# Mutating a minibinder against a DinB superfamily protein

The target, a DinB superfamily protein from Bacteroidota: MESFLKTWETSRKLYLKFLDAYTLDQLNTIPEGLSNNMIWQAGHVIVSQQKLMYTLSNLPINIPQEMVVKYQNGSRPDGNATQEEVDEIKALLLSTVEQFKHDWQSGKFTTFNEYQSQTGFHLATFQDAVTFNAFHEGIHYGMLMYLKKLV

The starting binder, 74 residues long: GPSPLERGMQRLRRILRRAAAKIRRALERLGGSARGRRVIRRIIAKAVEKIVNLFSPDYDGNDDDDDDDEKLIQ

Co-folded model of the target and the binder:
């Protein structure tokens, strides 16, 4: 757990630095041929982490349901995120890490629903979901690095 | 039948095969023109997005090809 948290905290700070490095217009840009933008990538990893660690553990998520609808897989941003919405996502990038650390230390993760992805990932245990989350946030950070070339 | 991993690999190969075919057709019809380069960048970008989507925890299996690229090549 400690090794995961060290890497994960760093990756979330890198996401935050990404959002700080670009203008609101750049963060909102949906490049030609794509379905989403830089702000969507950040929102999506927050939503996905909540599903992987909390929903699969039979716990309530720590984010508004409106955010789930807006950033879940298959959703599409309208290109009009406000600075207030961006600021909320920036805050959640860090606060969801701190909330997880608190909940882990409090022993809240006592049950887990086994999950099989359609592309071969088998999440038999909570630790499998934690490990997959690191992989998933890594891929989306790579997508951010690709998107920066298009804005 | 095929395993979830095999199905995931089949979907990945399909995305790559379809993108490669579209790139070949764009080169044949538009060459190295400015329009041709823009169409090819769009094809690559869509393929990258589809590949990233395969690794979503809630990927729903919808990876049907978008015909918009074919219209730009035509």
């Amino acid at each position: 757990m400690e090794s995961f948290l060290k890497t994960w905290e760093t990756s979330r700070k890198l996401y935050l630095k990404f959002l700080d490095a670009y203008t609101l217009d750049q963060l909102n840009t949906i490049p030609e041929g794509l379905s989403n933008n830089m702000i969507w990538q950040a929102g999506h990893v927050i939503v996905s982490q909540q599903k992987l660690m909390y929903t699969l553990s039979n716990l309530p998520i720590n984010i508004p349901q409106e955010m789930v609808v807006k950033y879940q897989n298959g959703s599409r941003p309208d290109g009009n995120a406000t600075q207030e919405e961006v600021d909320e996502i920036k805050a959640l990038l860090l606060s969801t890490v701190e909330q997880f650390k608190h909940d882990w230390q409090s022993g809240k993760f006592t049950t887990f629903n086994e999950y099989q992805s359609q592309t071969g990932f088998h999440l038999a245990t909570f630790q499998d979901a934690v490990t997959f989350n690191a992989f998933h946030e890594g891929i989306h950070y790579g997508m951010l690095m690709y998107l920066k070339k298009l804005v | 039948g095929p395993s979830p991993l095999e199905r995931g690999m089949q979907r990945l190969r399909r995305i790559l095969r379809r993108a490669a075919a579209k790139i070949r057709r764009a080169l044949e019809r538009l060459g190295g023109s400015a329009r041709g380069r823009r169409v090819i960048r769009r094809i690559i970008a869509k393929a990258v997005e589809k590949i990233v989507n395969l690794f979503s925890p809630d990927y729903d299996g919808n990876d049907d090809d978008d015909d918009d690229d074919e219209k730009l090549i035509q």

The site combined a target loop at E32–N36, a stretch from Y115 to F121, and a helical face running from F132 to Y146, with H44, K51, L52 and N73 nearby. The binder met it mainly with its second helix and the following loop. All structures and outcomes here were predicted by computation and judged at the interface; none was measured. Each design was made from, and compared with, the incumbent, the best design up to that point.

## 1. D58E

Binder loop residue D58 formed a salt bridge with target K51 and rested against N73. With glutamate there, the design was predicted to bind more tightly and became the incumbent. E58 kept both interactions and also packed against K51, perhaps because its extra methylene eased the reach.

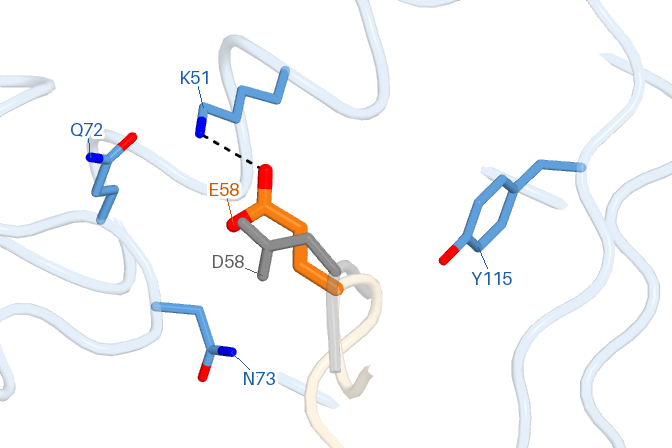
D58E beside target K51, Q72, N73 and Y115, with the old side chain gray, the new one orange and target residues blue. These views use one predicted model apiece and draw its polar contacts as dashes; only those that persist from model to model count as bonds in the text.

## 2. S56E

In the same binder loop, S56 hydrogen-bonded to target N73. Predicted binding tightened, and the mutation was carried forward. E56 hydrogen-bonded to target H44, H136 and H140 while packing against H44, N73 and H136. Its long side chain probably delivered a carboxylate to histidines that serine could not reach.

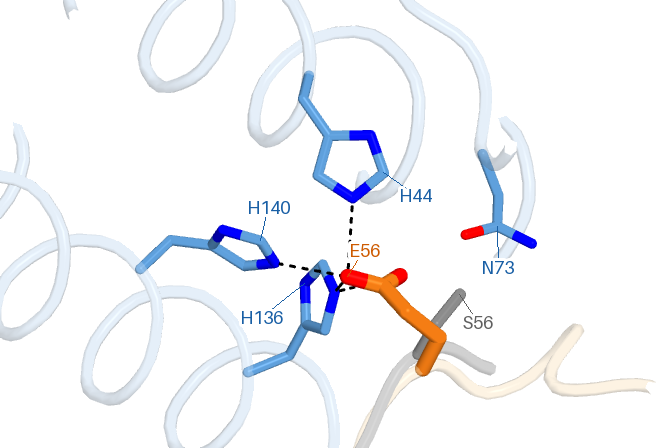
S56E with target H44, N73, H136 and H140.

## 3. K46R/L54M/E58R

Binder K46 lay against target G33, L54 met T119 through packing and a backbone hydrogen bond, and E58 paired with K51. This combination was predicted to bind more weakly. R46 preserved its contact and M54 kept only the hydrogen bond, while R58 lost the salt bridge. Placing a positive charge near a lysine was a plausible cost, though not an isolated one.

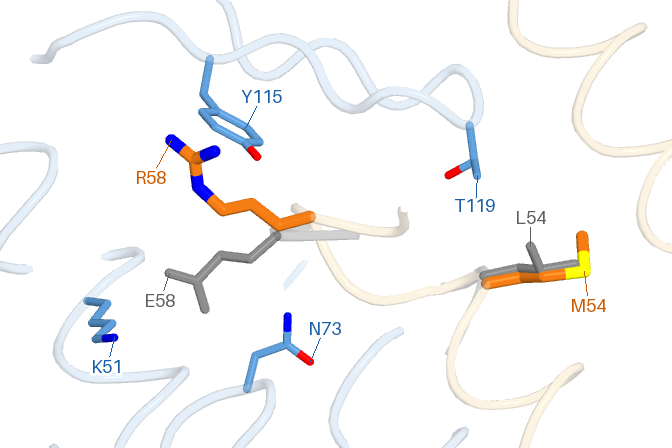
E58R and L54M with target K51, N73, Y115 and T119.

## 4. E56F

Binder E56 was hydrogen-bonded into the target's histidine cluster. The phenylalanine variant was predicted to bind far more weakly. It could not be placed confidently on the target, presumably because a bulky ring without polar groups suited that polar site poorly.

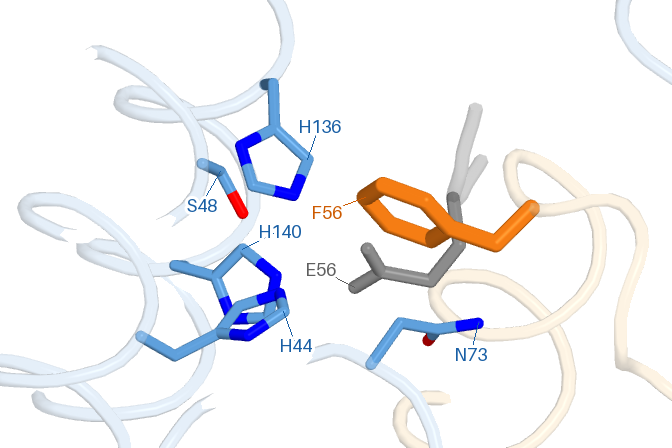
E56F with target H44, S48, N73, H136 and H140.

## 5. E56Q

This mutation swapped the binder carboxylate facing target H44, H136 and H140 for an amide. Predicted binding weakened. Q56 retained the hydrogen bonds but no longer packed against H44 or H136. Since the side chains are nearly the same shape, the negative charge itself probably mattered.

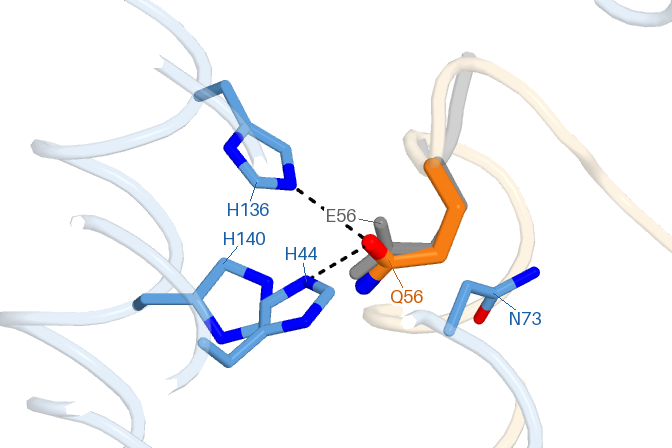
E56Q with target H44, N73, H136 and H140.

## 6. G8F/F55M/E56D

Binder G8, in the first helix, grazed target Q118 and T119; F55 sat against F121, F135 and I139; E56 engaged the histidines. Together the mutations were predicted to weaken binding greatly. F8 gained packing on T119, but M55 lost F121 and D56 lost its hydrogen bond to H140. Aspartate may have been too short, although the other mutations could have contributed.

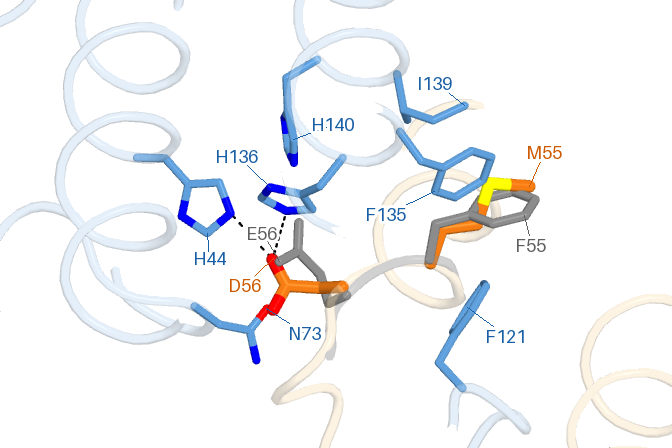
E56D and F55M with target H44, N73, F121, F135, H136, I139 and H140.

## 7. G61S

Binder loop residue G61 only brushed target Q118. Serine left predicted binding essentially unchanged, and the incumbent stayed. S61 was just as peripheral, apparently giving its hydroxyl little to do.

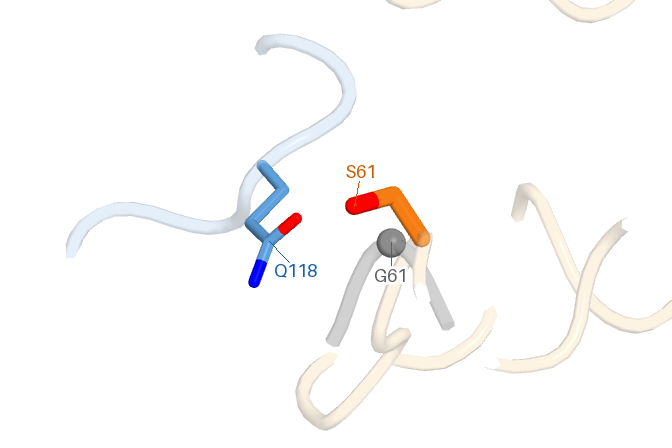
G61S near target Q118.

## 8. F55Y

At the end of the binder's second helix, F55 occupied the hydrophobic patch of target F121, F135 and I139. The tyrosine design was predicted to bind about as tightly and was not adopted. Y55 held F135 and I139 but lost F121, while binder V52 picked up target M143, possibly in compensation.

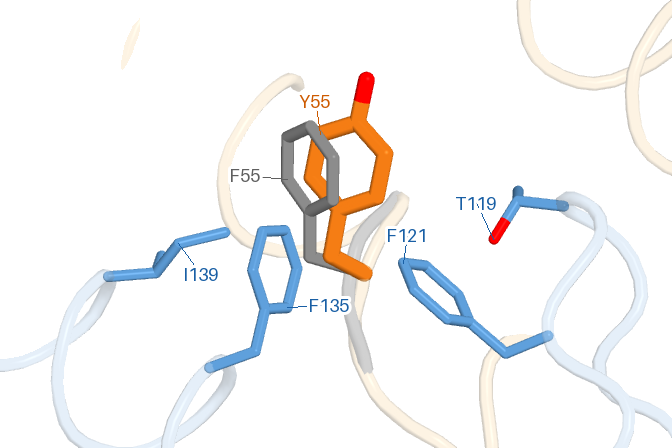
F55Y with target T119, F121, F135 and I139.

## 9. P4T/G8Y/E49Q

Binder P4 and G8 skimmed the target's Q116–G120 stretch, whereas E49 packed on L34 and S35 and hydrogen-bonded to the S35 side chain and backbone. Much weaker binding was predicted. T4 packed on G120, Y8 hardly reached T119, and Q49 lost both L34 and the bond to the serine hydroxyl. That loosened grip may explain the drop, but no design separated the mutations.

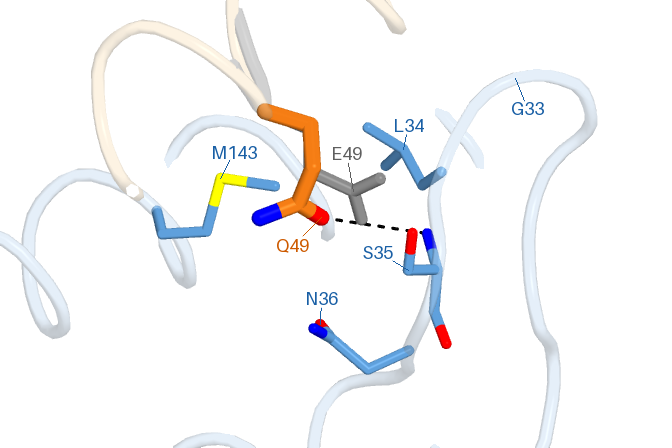
E49Q with target G33, L34, S35, N36 and M143.

## 10. L5T/L54Y/E56L

Binder L5 lightly touched target T119 and G120, L54 bonded through its backbone to T119, and E56 held the histidines. The design was predicted to bind far more weakly, and no reliable arrangement of the complex emerged. Losing the carboxylate was a likely contributor, given designs 4 and 5.

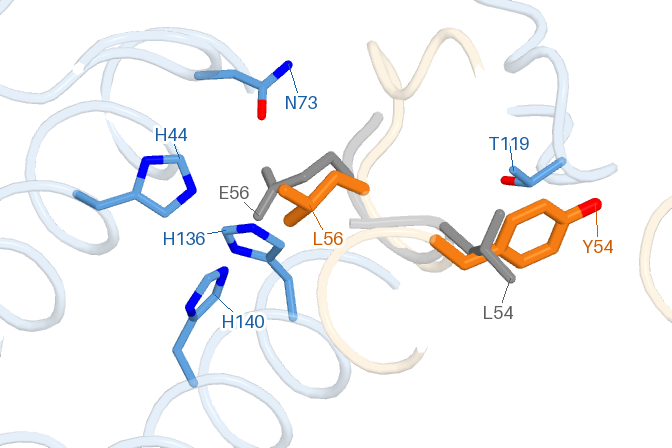
E56L and L54Y with target H44, N73, T119, H136 and H140.

## 11. K46P/F55Y/D60S

Binder K46 contacted target G33, F55 covered the hydrophobic patch, and D60 just grazed Q118. Predicted binding fell steeply, leaving the binder's position uncertain. F55Y alone had been tolerated, so suspicion fell on the others, especially a proline that could disrupt the second helix.

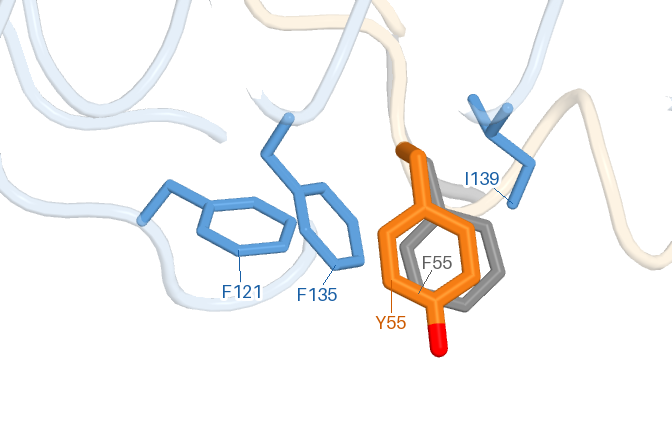
F55Y with target F121, F135 and I139.

## 12. L5Q

In the binder's first helix, L5 had only marginal contact with target T119 and G120. Glutamine was predicted to make binding weaker. Q5 actually packed on G120, so the contacts did not explain the loss.

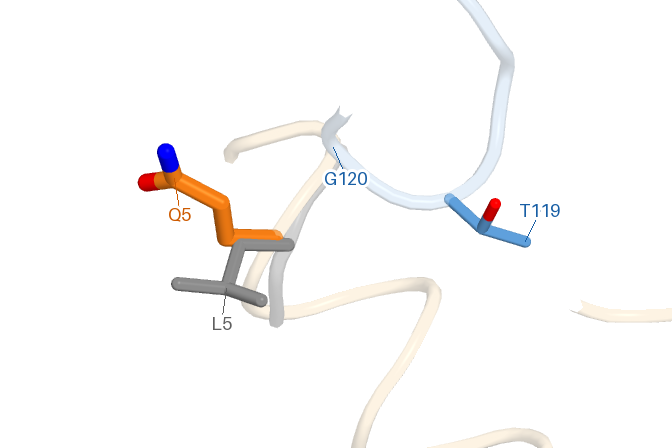
L5Q near target T119 and G120.

## 13. R42M

Binder R42, in the second helix, leaned on target E32 without forming a salt bridge. Methionine made no appreciable difference to predicted binding and was not kept. M42 packed on E32 too, suggesting that this contact did not need a positive charge.

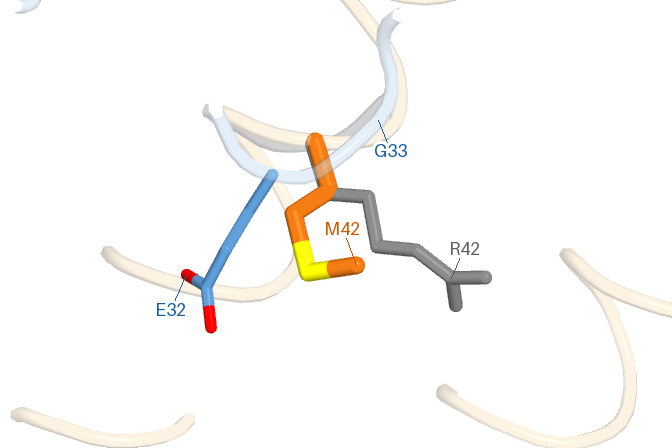
R42M with target E32 and G33.

## 14. R42H/N53D/E58D

Binder R42 touched target E32, N53 had no persistent partner, and E58 paired with K51. The design was predicted to bind much like the incumbent, which remained. H42 hydrogen-bonded to E32 and packed on G33, D53 brushed N73, and D58 traded the salt bridge for a hydrogen bond to N73. Gains may have offset losses.

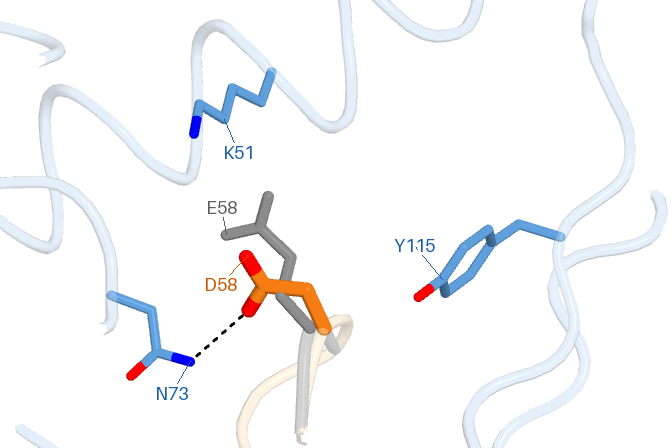
E58D with target K51, N73 and Y115.

## 15. V48L

From the binder's second helix, V48 packed against target Y146. With leucine, the design was predicted to bind more weakly. L48 kept that contact, binder I44 and A45 also met Y146, and binder V52 reached target H140. These added contacts left the loss unexplained, though the larger side chain may have shifted the helix unfavorably.

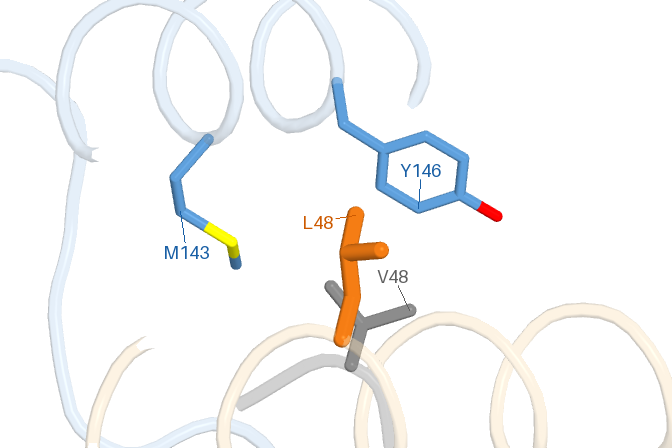
V48L with target M143 and Y146.

## 16. R7Y/D64E/D65E

Binder R7, in the first helix, scarcely met target Q118, and loop residues D64 and D65 had no lasting target contact. This design was predicted to bind more tightly and became the incumbent. Y7 packed on Q118, both glutamates stayed free, and binder L54 lost its packing on T119. A ring lying against the glutamine was the most visible explanation, but R7Y was never tried alone.

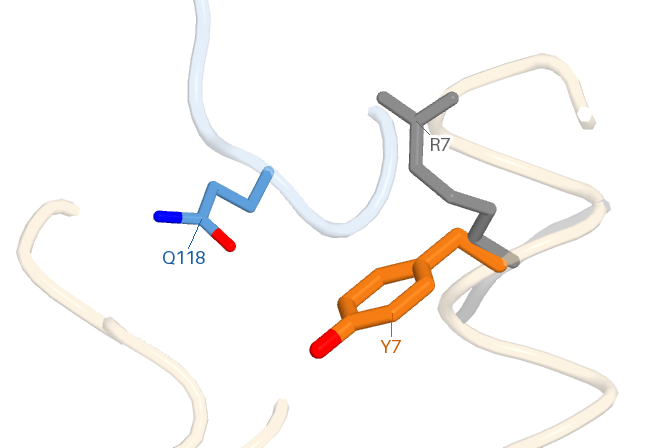
R7Y beside target Q118.

## 17. K46E/E49A/L54K

Binder K46 rested on target G33, E49 gripped L34 and S35, and L54 made its backbone hydrogen bond to T119. The prediction was for far weaker binding, with no trustworthy placement of the binder. Alanine could not have kept the glutamate's hydrogen bonds, but the charge changes at binder positions 46 and 54 might also have hurt.

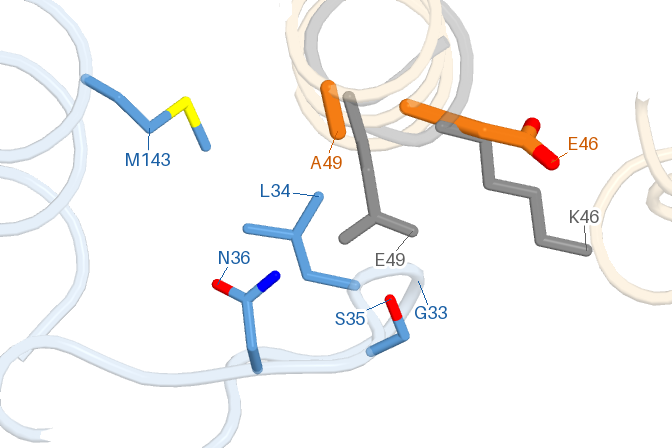
E49A and K46E with target G33, L34, S35, N36 and M143.

## 18. P57D

Binder loop residue P57 nestled against target L52 and F132, its backbone hydrogen-bonded to Y115. Aspartate was predicted to weaken binding sharply. D57 kept that bond and packed on Y115 and F132, but lost L52; binder E56 also stopped packing on target H44. Probably the charge suited this hydrophobic spot poorly, and the loop missed proline's rigidity.

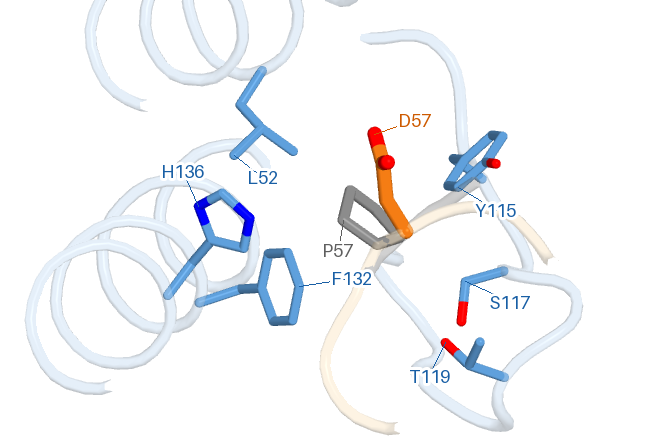
P57D with target L52, Y115, S117, T119, F132 and H136.

## 19. P4I/R42K/F55I

Binder P4 skirted target Q116–G120, R42 lay against E32, and F55 packed on F121, F135 and I139. The design was predicted to bind much more weakly and gave no dependable model of the complex. Position 42 had tolerated other residues, making the lost aromatic ring or the altered first helix likelier causes.

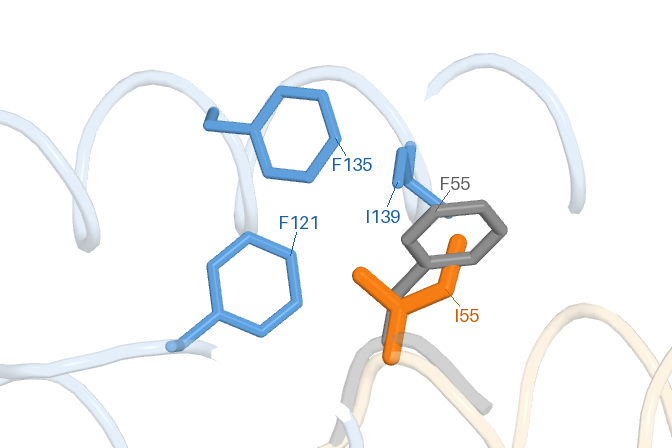
F55I with target F121, F135 and I139.

## The final design

Design 16 was the best overall: GPSPLEYGMQRLRRILRRAAAKIRRALERLGGSARGRRVIRRIIAKAVEKIVNLFEPEYDGNDEEDDDDEKLIQ

It carried R7Y/S56E/D58E/D64E/D65E and was predicted to bind far more tightly than the starting binder, with a confidently modelled interface.

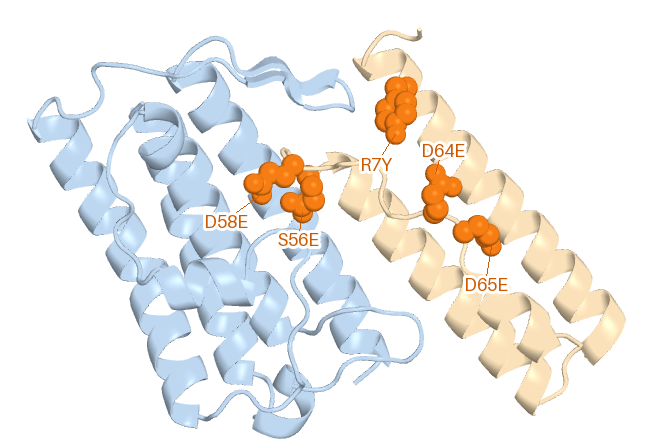
The final complex, with the target pale blue, the binder pale orange and side chains differing from the start as orange spheres.

## What this target wants

The predictions favored glutamate at binder position 56, with the length and charge to engage target H44, H136 and H140. Beside it, they favored proline at 57 against target L52 and F132, and an acid at 58, preferably glutamate, near target K51 and N73. Phenylalanine or tyrosine at binder position 55 suited the patch around target F135 and I139.

Along the second helix, the best model kept binder V48 against target M143 and Y146, V52 against I139, and R38 paired with E32. It also kept binder E49 on target S35, although that glutamate was only changed alongside other residues. Tyrosine at binder position 7 may have helped at target Q118, while positions 42 and 61 tolerated the substitutions made singly.

The predictions argued against neutral or bulky replacements at binder position 56, aspartate at 57, leucine at 48 and glutamine at 5. Less certainly, they disfavored arginine at 58, nonaromatic residues at 55 and proline within the second helix.